Student: How does a helical binder grip a site where greasy side chains sit right beside acidic and polar ones? It has to cover the former without leaving the latter short of hydrogen bonds. The target is an iron-sulfur cluster assembly accessory protein from Rickettsiales.

Target sequence: MNNFNITNSAAKRISFLQNNSSEKKYFRISVNGGGCSGFMYEFVFTREKHENDLVFQKNSVFVLIDEISQKFLNNAKLEFIEELGNSYFQISNPNASSKCGCGNSFSL

Starting binder: QRRQQRREQAARERARRARKRAFYQRYFRMFMDQLKKMEKKGGKTKAKKQVIRMFREMIRFIRRQMAQL

Modelled complex:
């Protein structure tokens, strides 16, 4: 069962950043090795969908997560956070026990 | 003309398979590296043992997928 939640704040920000560019058709989220806690989230705009991608939609926004990354991200949520002088995408992941302060690194 | 189209289709298929192989190879390396790190650390809790099992299962899955390419 594949579940991934995209908040309105994240969808609005993605749409704004896409700026009607055909090269930014999709927002890709990937889990890679590395970071202070062993794994890192990576966010990339792309024009291409690959065969191994799962597609998640919120409003007019399409998020791609490959089949392997999805095993880390099941029931996770994508948010966009705005603070004084700082704004960023954040993953709230119930499968993670992250203690790193950067927000883009996690451990299991 | 039709021969050229067949050659172009074959090249696209080879590129598709190469991309898919690279995708699985990247994750294979990632899980192997993480498994090595976890095996070096002491204190094998129940949660750590479950993560190690998950990594081994993922490696086995990836090997099966690559064998089909």
């Amino acid at each position: 069962m594949n579940n991934f939640n995209i908040t309105n704040s994240a969808a609005k920000r993605i749409s704004f950043l896409q700026n009607n560019s055909s090269e930014k058709k999709y927002f890709r989220i990937s889990v890679n090795g590395g970071g202070c806690s062993g794994f890192m989230y990576e966010f990339v705009f792309t024009r291409e969908k690959h065969e191994n991608d799962l597609v998640f939609q919120k409003n007019s926004v399409f998020v791609l997560i490959d089949e392997i990354s999805q095993k880390f991200l099941n029931n996770a949520k994508l948010e966009f956070i705005e603070e004084l002088g700082n704004s960023y995408f954040q993953i709230s992941n119930p499968n993670a026990s992250s203690k790193c302060g950067c927000g883009n690194s996690f451990s299991l | 003309q039709r021969r050229q189209q067949r050659r172009e289709q074959a090249a696209r298929e080879r590129a598709r398979r190469a991309r898919k192989r690279a995708f699985y190879q990247r994750y294979f390396r990632m899980f192997m590296d993480q498994l090595k790190k976890m095996e070096k650390k002491g204190g094998k809790t129940k949660a750590k043992k479950q993560v190690i099992r998950m990594f081994r299962e993922m490696i086995r899955f990836i090997r099966r997928q690559m064998a089909q390419l």

Tutor: The binder lays two helices across the site. The first meets the target's acidic Glu51, Asp66 and Glu67, and both reach its hydrophobic Phe39 and Ile68. All structures here are computed, and each change in binding reflects how a prediction model rates the interface, with nothing measured. Each mutant is made from, and compared with, the current lead, initially the starting binder.

Student: Take Tyr27Ile, in the binder's first helix. The tyrosine hydrogen-bonds to target Asp66, Ser69 and the Val31 backbone, and rests against Asp66 and Ile68.

Tutor: The modelled interaction gets much weaker, with no reliable placement of the binder. Isoleucine is shorter and has no hydroxyl, so it probably cannot reach or satisfy those polar partners.

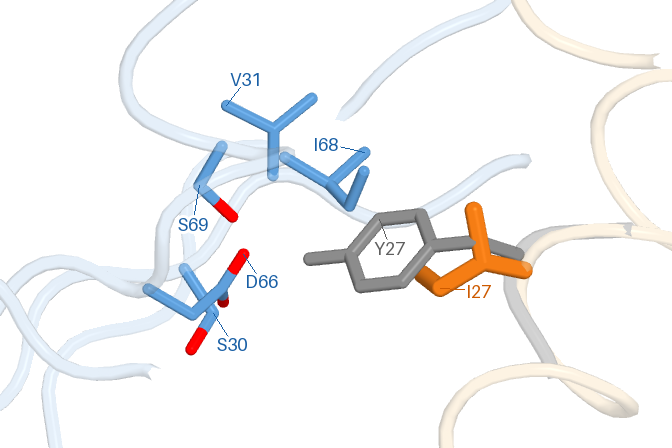
Tyr27Ile overlaid on the earlier pose near target Val31, Asp66, Ile68 and Ser69, with the old side chain gray, the new one orange and target residues blue. Only one of the repeated predictions is pictured each time, with dashes for its possible hydrogen bonds; some don't hold up in repeat predictions, and the text doesn't count them.

Student: What about Tyr24Arg? This tyrosine, a turn away, hydrogen-bonds to target Asn52 and Glu67.

Tutor: It is predicted to diminish binding sharply, and the docking becomes uncertain. Arginine could pair with glutamate in principle, but its flexible chain may not hold a polar group in place as the ring does.

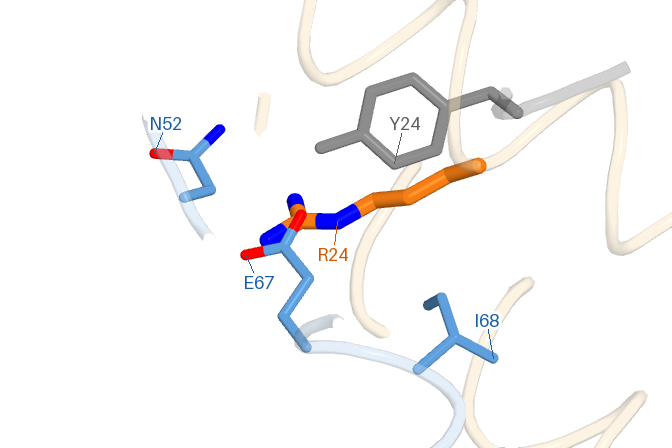
Tyr24Arg beside target Asn52, Glu67 and Ile68.

Student: And Phe61Tyr, in the second helix, where the ring lies against target Ile68?

Tutor: The modelled interaction gets stronger, and this becomes the current lead. Tyr61 keeps the Ile68 contact while touching and hydrogen-bonding to target Glu67, although binder Gln34 stops packing against target Gly38. The hydroxyl likely suits this border between greasy and acidic surface.

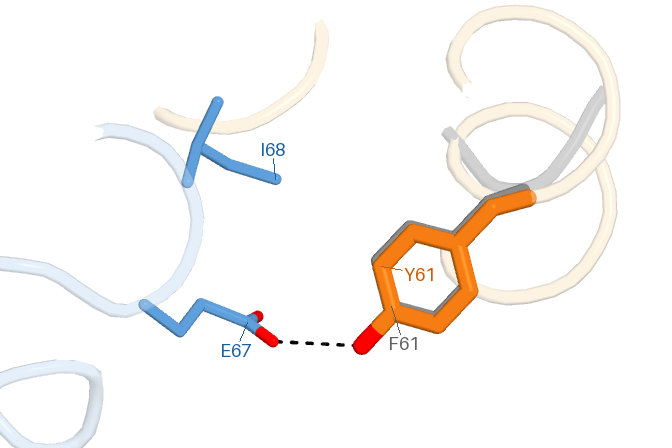
Phe61Tyr beside target Glu67 and Ile68.

Student: Suppose we combine Tyr27Ala, Gln34Glu and Met54Phe. Besides the Tyr27 network, that involves Gln34, which bonds to the target's Gly38 backbone and touches Phe39, and Met54, which grazes target Leu108.

Tutor: That mutant is far inferior by the score and has no dependable pose. Stripping Tyr27 to a methyl group is a plausible cause, but the three effects can't be separated.

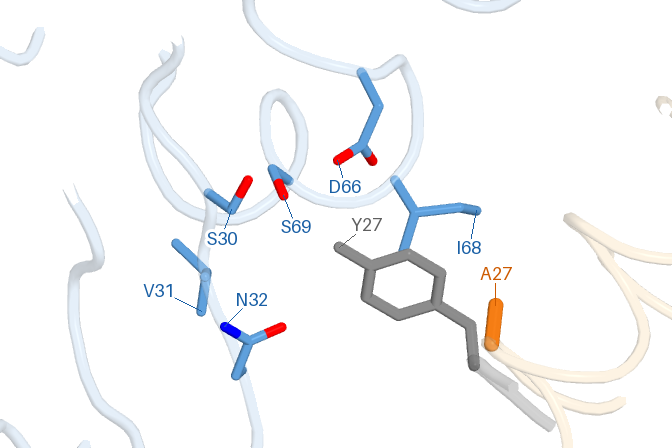
Tyr27Ala near target Val31, Asp66, Ile68 and Ser69.

Student: How about Phe23Ile, Arg26Glu and Tyr27Phe? Phe23 covers target Asn52, Asp66, Glu67 and Ile68, Arg26 hydrogen-bonds to target Asn32, and Tyr27 has its usual partners.

Tutor: Predicted binding drops steeply, leaving no trustworthy arrangement. Phenylalanine at 27 lacks the hydrogen-bonding hydroxyl, isoleucine offers less surface, and glutamate brings negative charge toward an acidic site. Any of these could contribute.

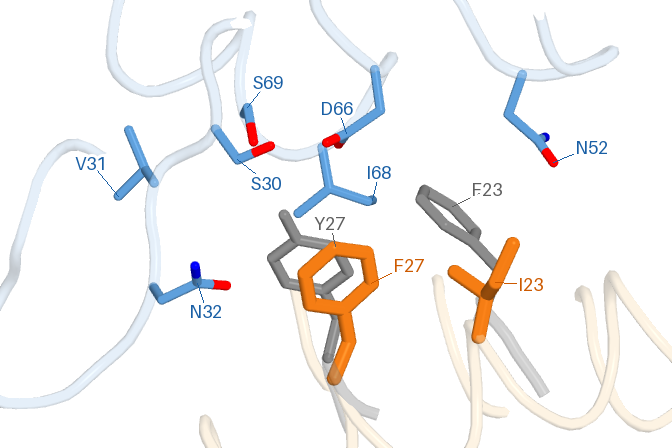
Tyr27Phe and Phe23Ile overlaid on the earlier pose, near target Asn52, Asp66, Ile68 and Ser69.

Student: Then Phe23Asn, Tyr24Ser and Gln34Met? The two rings sit against target Asn52 and Glu67, and Gln34 against target Gly38 and Phe39.

Tutor: The set is predicted to be very harmful, and the binder finds no convincing position. Small polar residues probably can't fill the space of two rings, and methionine cannot replace glutamine's hydrogen bond.

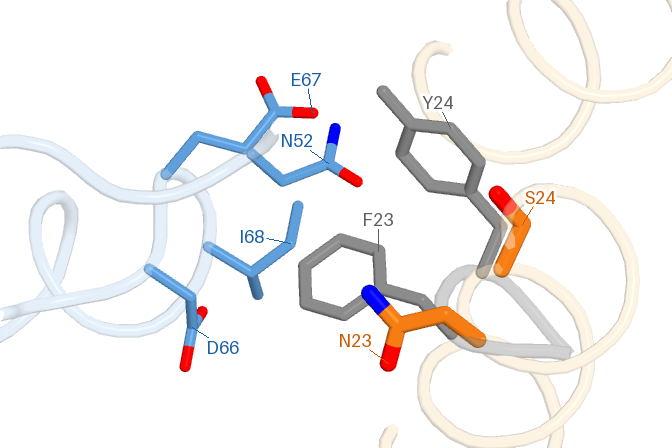
Phe23Asn and Tyr24Ser overlaid on the earlier pose, near target Asn52, Asp66, Glu67 and Ile68.

Student: Consider Lys20Glu, Arg26Phe and Tyr27Phe. Lys20 forms a salt bridge with target Glu51 and touches Asn52, while the other two bond to target Asn32 and to the Asp66 region, respectively.

Tutor: By the score it is greatly inferior, again without a credible pose. Glutamate may repel target Glu51, and neither phenylalanine side chain can make the former hydrogen bonds.

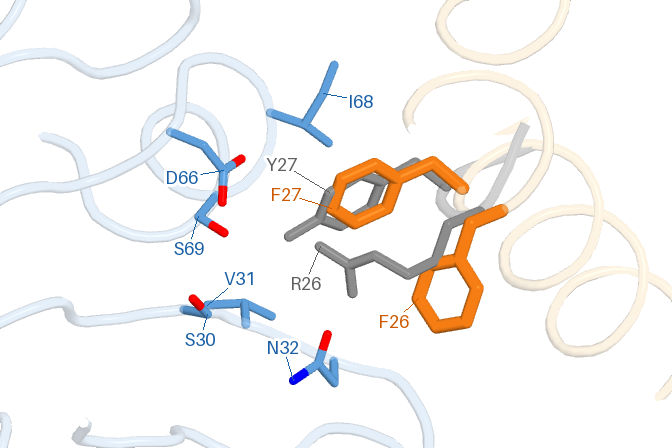
Tyr27Phe and Arg26Phe overlaid on the earlier pose, near target Asn32, Asp66 and Ser69.

Student: What happens with Phe23Ala, Tyr27Leu and Phe55Leu? The first two rings share target Asp66 and Ile68, and Phe55 contacts target Phe39 and Leu108.

Tutor: The modelled interaction weakens drastically, and no placement is reliable. Losing both rings around target Asp66 could explain that, so it says little about Leu55 itself.

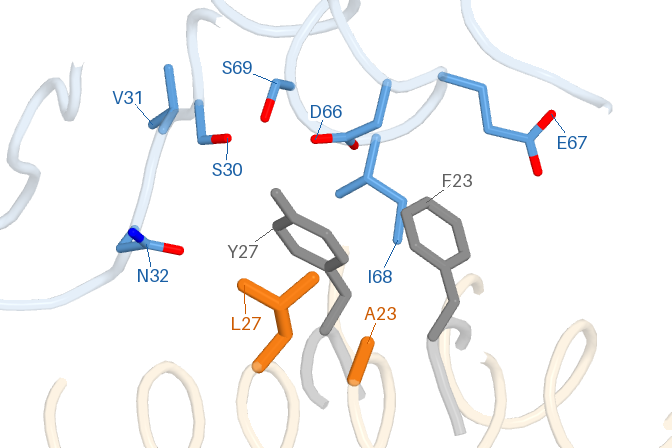
Tyr27Leu and Phe23Ala near target Asp66, Glu67, Ile68 and Ser69.

Student: And Arg26Gln, Gln34His and Tyr61Asp? The original residues hydrogen-bond to target Asn32, the Gly38 backbone and Glu67, respectively.

Tutor: They are predicted to diminish binding greatly. Gln26 has no lasting contact, His34 touches target Gly38 and Phe39 without the hydrogen bond, and Asp61 only brushes target Lys71. Binder Tyr24 also loses its bond to target Asn52. These losses probably add up, and aspartate seems a poor neighbour for target Glu67.

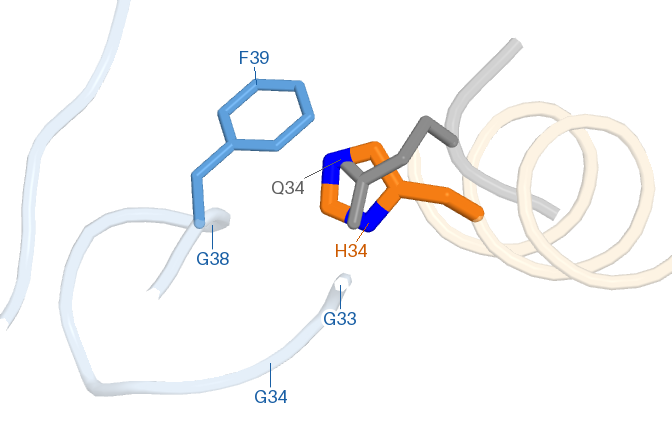
Gln34His beside target Gly38 and Phe39.

Student: What of Tyr24His, Val51His and Tyr61Phe? Both tyrosines bond to target Glu67, and binder Val51 sits against target Leu108.

Tutor: Predicted binding falls a long way, and the pose is uncertain. The starting design docks with Phe61, so suspicion falls more on the histidines: one may be too short for Tyr24's bonds, the other too bulky or polar beside target Leu108.

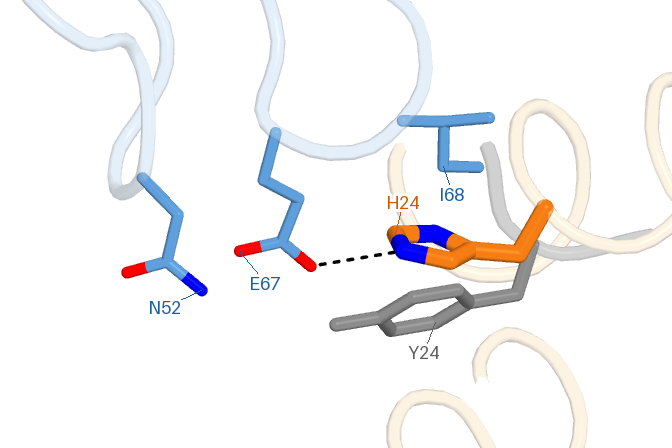
Tyr24His near target Asn52, Glu67 and Ile68.

Student: How do Val51Ala, Met54Phe and Phe55Leu fare? All three second-helix residues meet target Leu108, Met54 only faintly, and Phe55 also meets target Phe39.

Tutor: They are predicted to boost binding, and all three enter the current lead. Phe54 lies against target Lys71, Phe72 and Leu108, Ala51 retains Leu108, and Leu55 just grazes target Phe39. Binder Met30 loses target Phe39 and Phe72. Moving the ring to 54 may cover the patch better, though no edit is isolated. The earlier setbacks involving Phe54 or Leu55 both also replaced Tyr27.

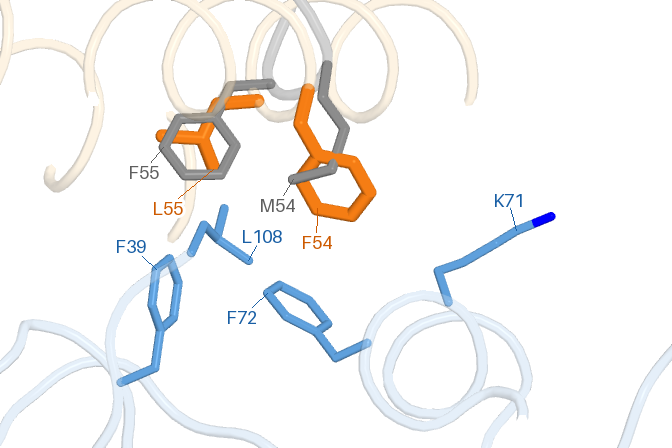
Met54Phe and Phe55Leu among target Phe39, Lys71, Phe72 and Leu108.

Student: Now Arg16Leu, Met30Thr and Tyr61Phe. Arg16 makes a salt bridge with target Glu51, Met30 covers target Asn32 and Gly33, and Tyr61 bonds to target Glu67.

Tutor: This one is inferior by the score. Leu16 still touches target Glu51, but the salt bridges from binder 16 and 20 go, with binder Arg19 forming one instead. Thr30 scarcely reaches target Gly33, and Phe61 contacts target Ile68 and Lys71 with no bond to Glu67. Thinner packing and lost polar bonds likely share the cost.

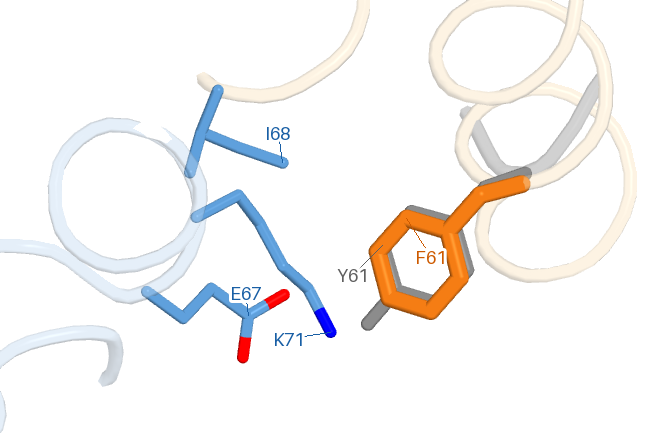
Tyr61Phe beside target Glu67, Ile68 and Lys71.

Student: What about Arg16Tyr, Phe23Met and Phe31Leu? Arg16 pairs with target Glu51, Phe23 spans target Asn52 and Asp66 through Ile68, and Phe31 touches target Ile68 and Phe72.

Tutor: The modelled interaction gets weaker. Tyr16 touches target Glu51 without a salt bridge, and binder Lys20 loses its bridge too. Met23, Leu31 and binder Met58 all let go of target Ile68. Binder Tyr24 picks it up, but the gains apparently don't make up for the lost rings and charge pairs.

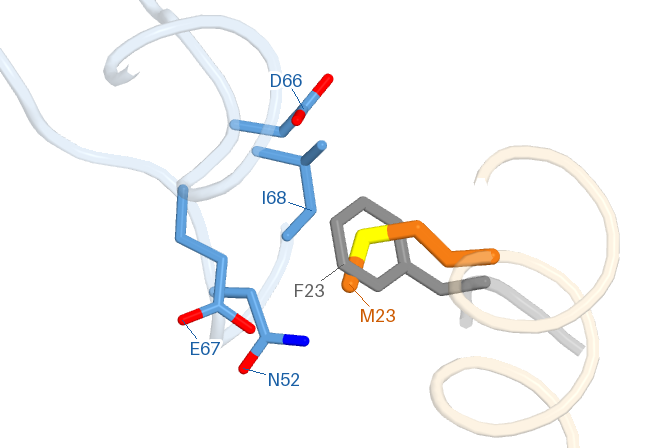
Phe23Met beside target Asn52, Asp66, Glu67 and Ile68.

Student: And Lys37Arg, Ala47Lys and Met58Leu? Only Met58 has steady contacts, with target Ile68 and Lys71.

Tutor: The combination is predicted to be helpful and is carried into the current lead. Leu58 lies against target Lys71 and Phe72, Lys47 brushes target Ser97, and Arg37 has no steady partner. Binder Leu55 now settles against target Phe39 and Leu108, and Tyr24 against target Ile68. Better hydrophobic fit is a reasonable inference, but Leu58 can't take sole credit.

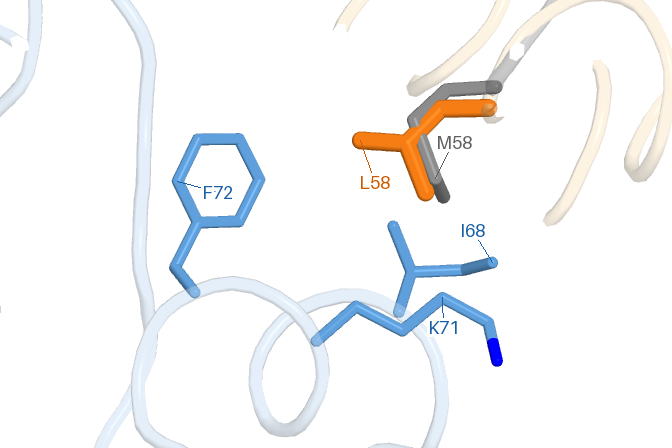
Met58Leu beside target Ile68, Lys71 and Phe72.

Student: Then Arg2Asn, Gln25Met and Gln65Lys, where none of the old residues steadily touches the target?

Tutor: They are predicted to be harmless, with about the same rating, so the current lead stays. Lys65 only skims target Glu67 and the others remain out of contact, which probably explains the small effect.

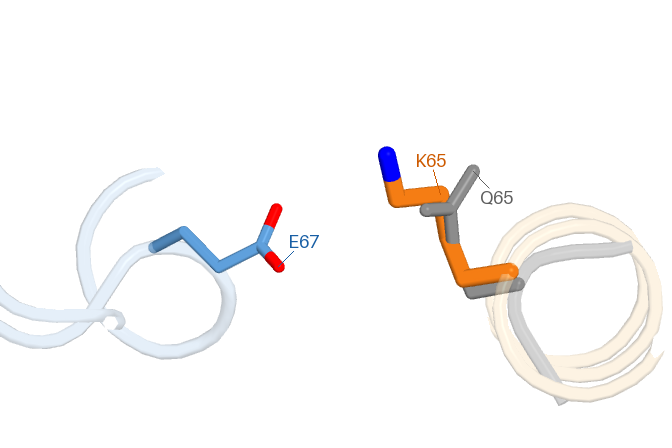
Gln65Lys near target Glu67.

Student: How about Phe23His, Arg26Tyr and Leu55Thr? Phe23 covers target Asn52 and Asp66 through Ile68, Arg26 bonds to target Asn32, and Leu55 meets target Phe39 and Leu108.

Tutor: The modelled interaction gets far weaker. Tyr26 preserves the bond to target Asn32, but His23 keeps only target Asp66, and Thr55 hardly touches target Leu108. Smaller, more polar side chains probably leave hydrophobic surface uncovered.

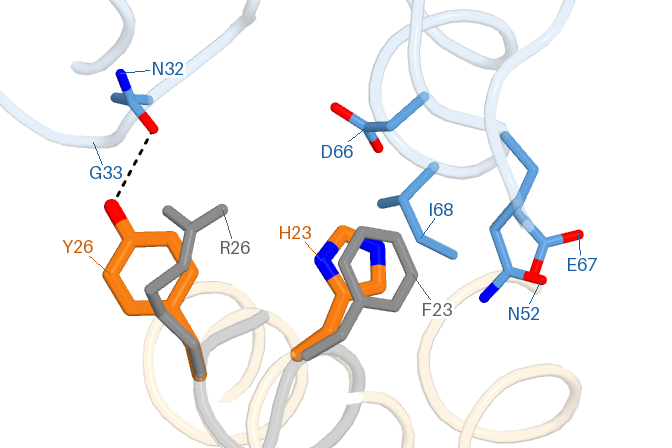
Phe23His and Arg26Tyr near target Asn32, Asn52, Asp66 and Ile68.

Student: So which design is best overall, and what does this target want?

Tutor: The best carries Lys37Arg, Ala47Lys, Val51Ala, Met54Phe, Phe55Leu, Met58Leu and Phe61Tyr. It is far superior to the start by the score, with a confidently predicted interface.

Final binder: QRRQQRREQAARERARRARKRAFYQRYFRMFMDQLKRMEKKGGKTKKKKQAIRFLRELIRYIRRQMAQL

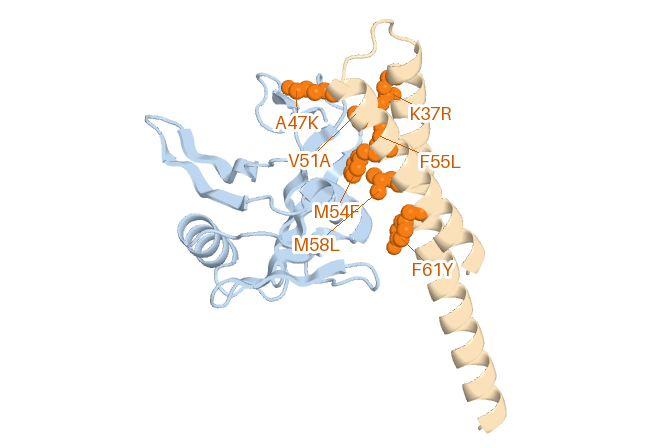
The final complex, with the target pale blue, the binder pale orange and side chains that differ from the start as orange spheres.

Tutor: The predictions favor tyrosines where the target's greasy and polar surfaces meet: binder Tyr27 for target Asp66 and Ser69, Tyr24 for target Asn52 and Glu67, and Tyr61 for target Glu67, all also touching target Ile68. Single edits support these three.

Evidence for the rest comes from combined edits. It favors phenylalanine at binder 23 and 31 around target Ile68, and small Ala51, aromatic Phe54 and aliphatic Leu55 and Leu58 over target Phe39, Lys71, Phe72 and Leu108. At the edge, it favors keeping positive Arg16 and Lys20 by target Glu51, with Arg26 and Met30 by target Asn32.

Avoid replacing Tyr24 or Tyr27, since every mutant that does so loses its reliable pose. The predictions also argue against adding acids near the target's own, and against small polar residues at binder 23 or 55.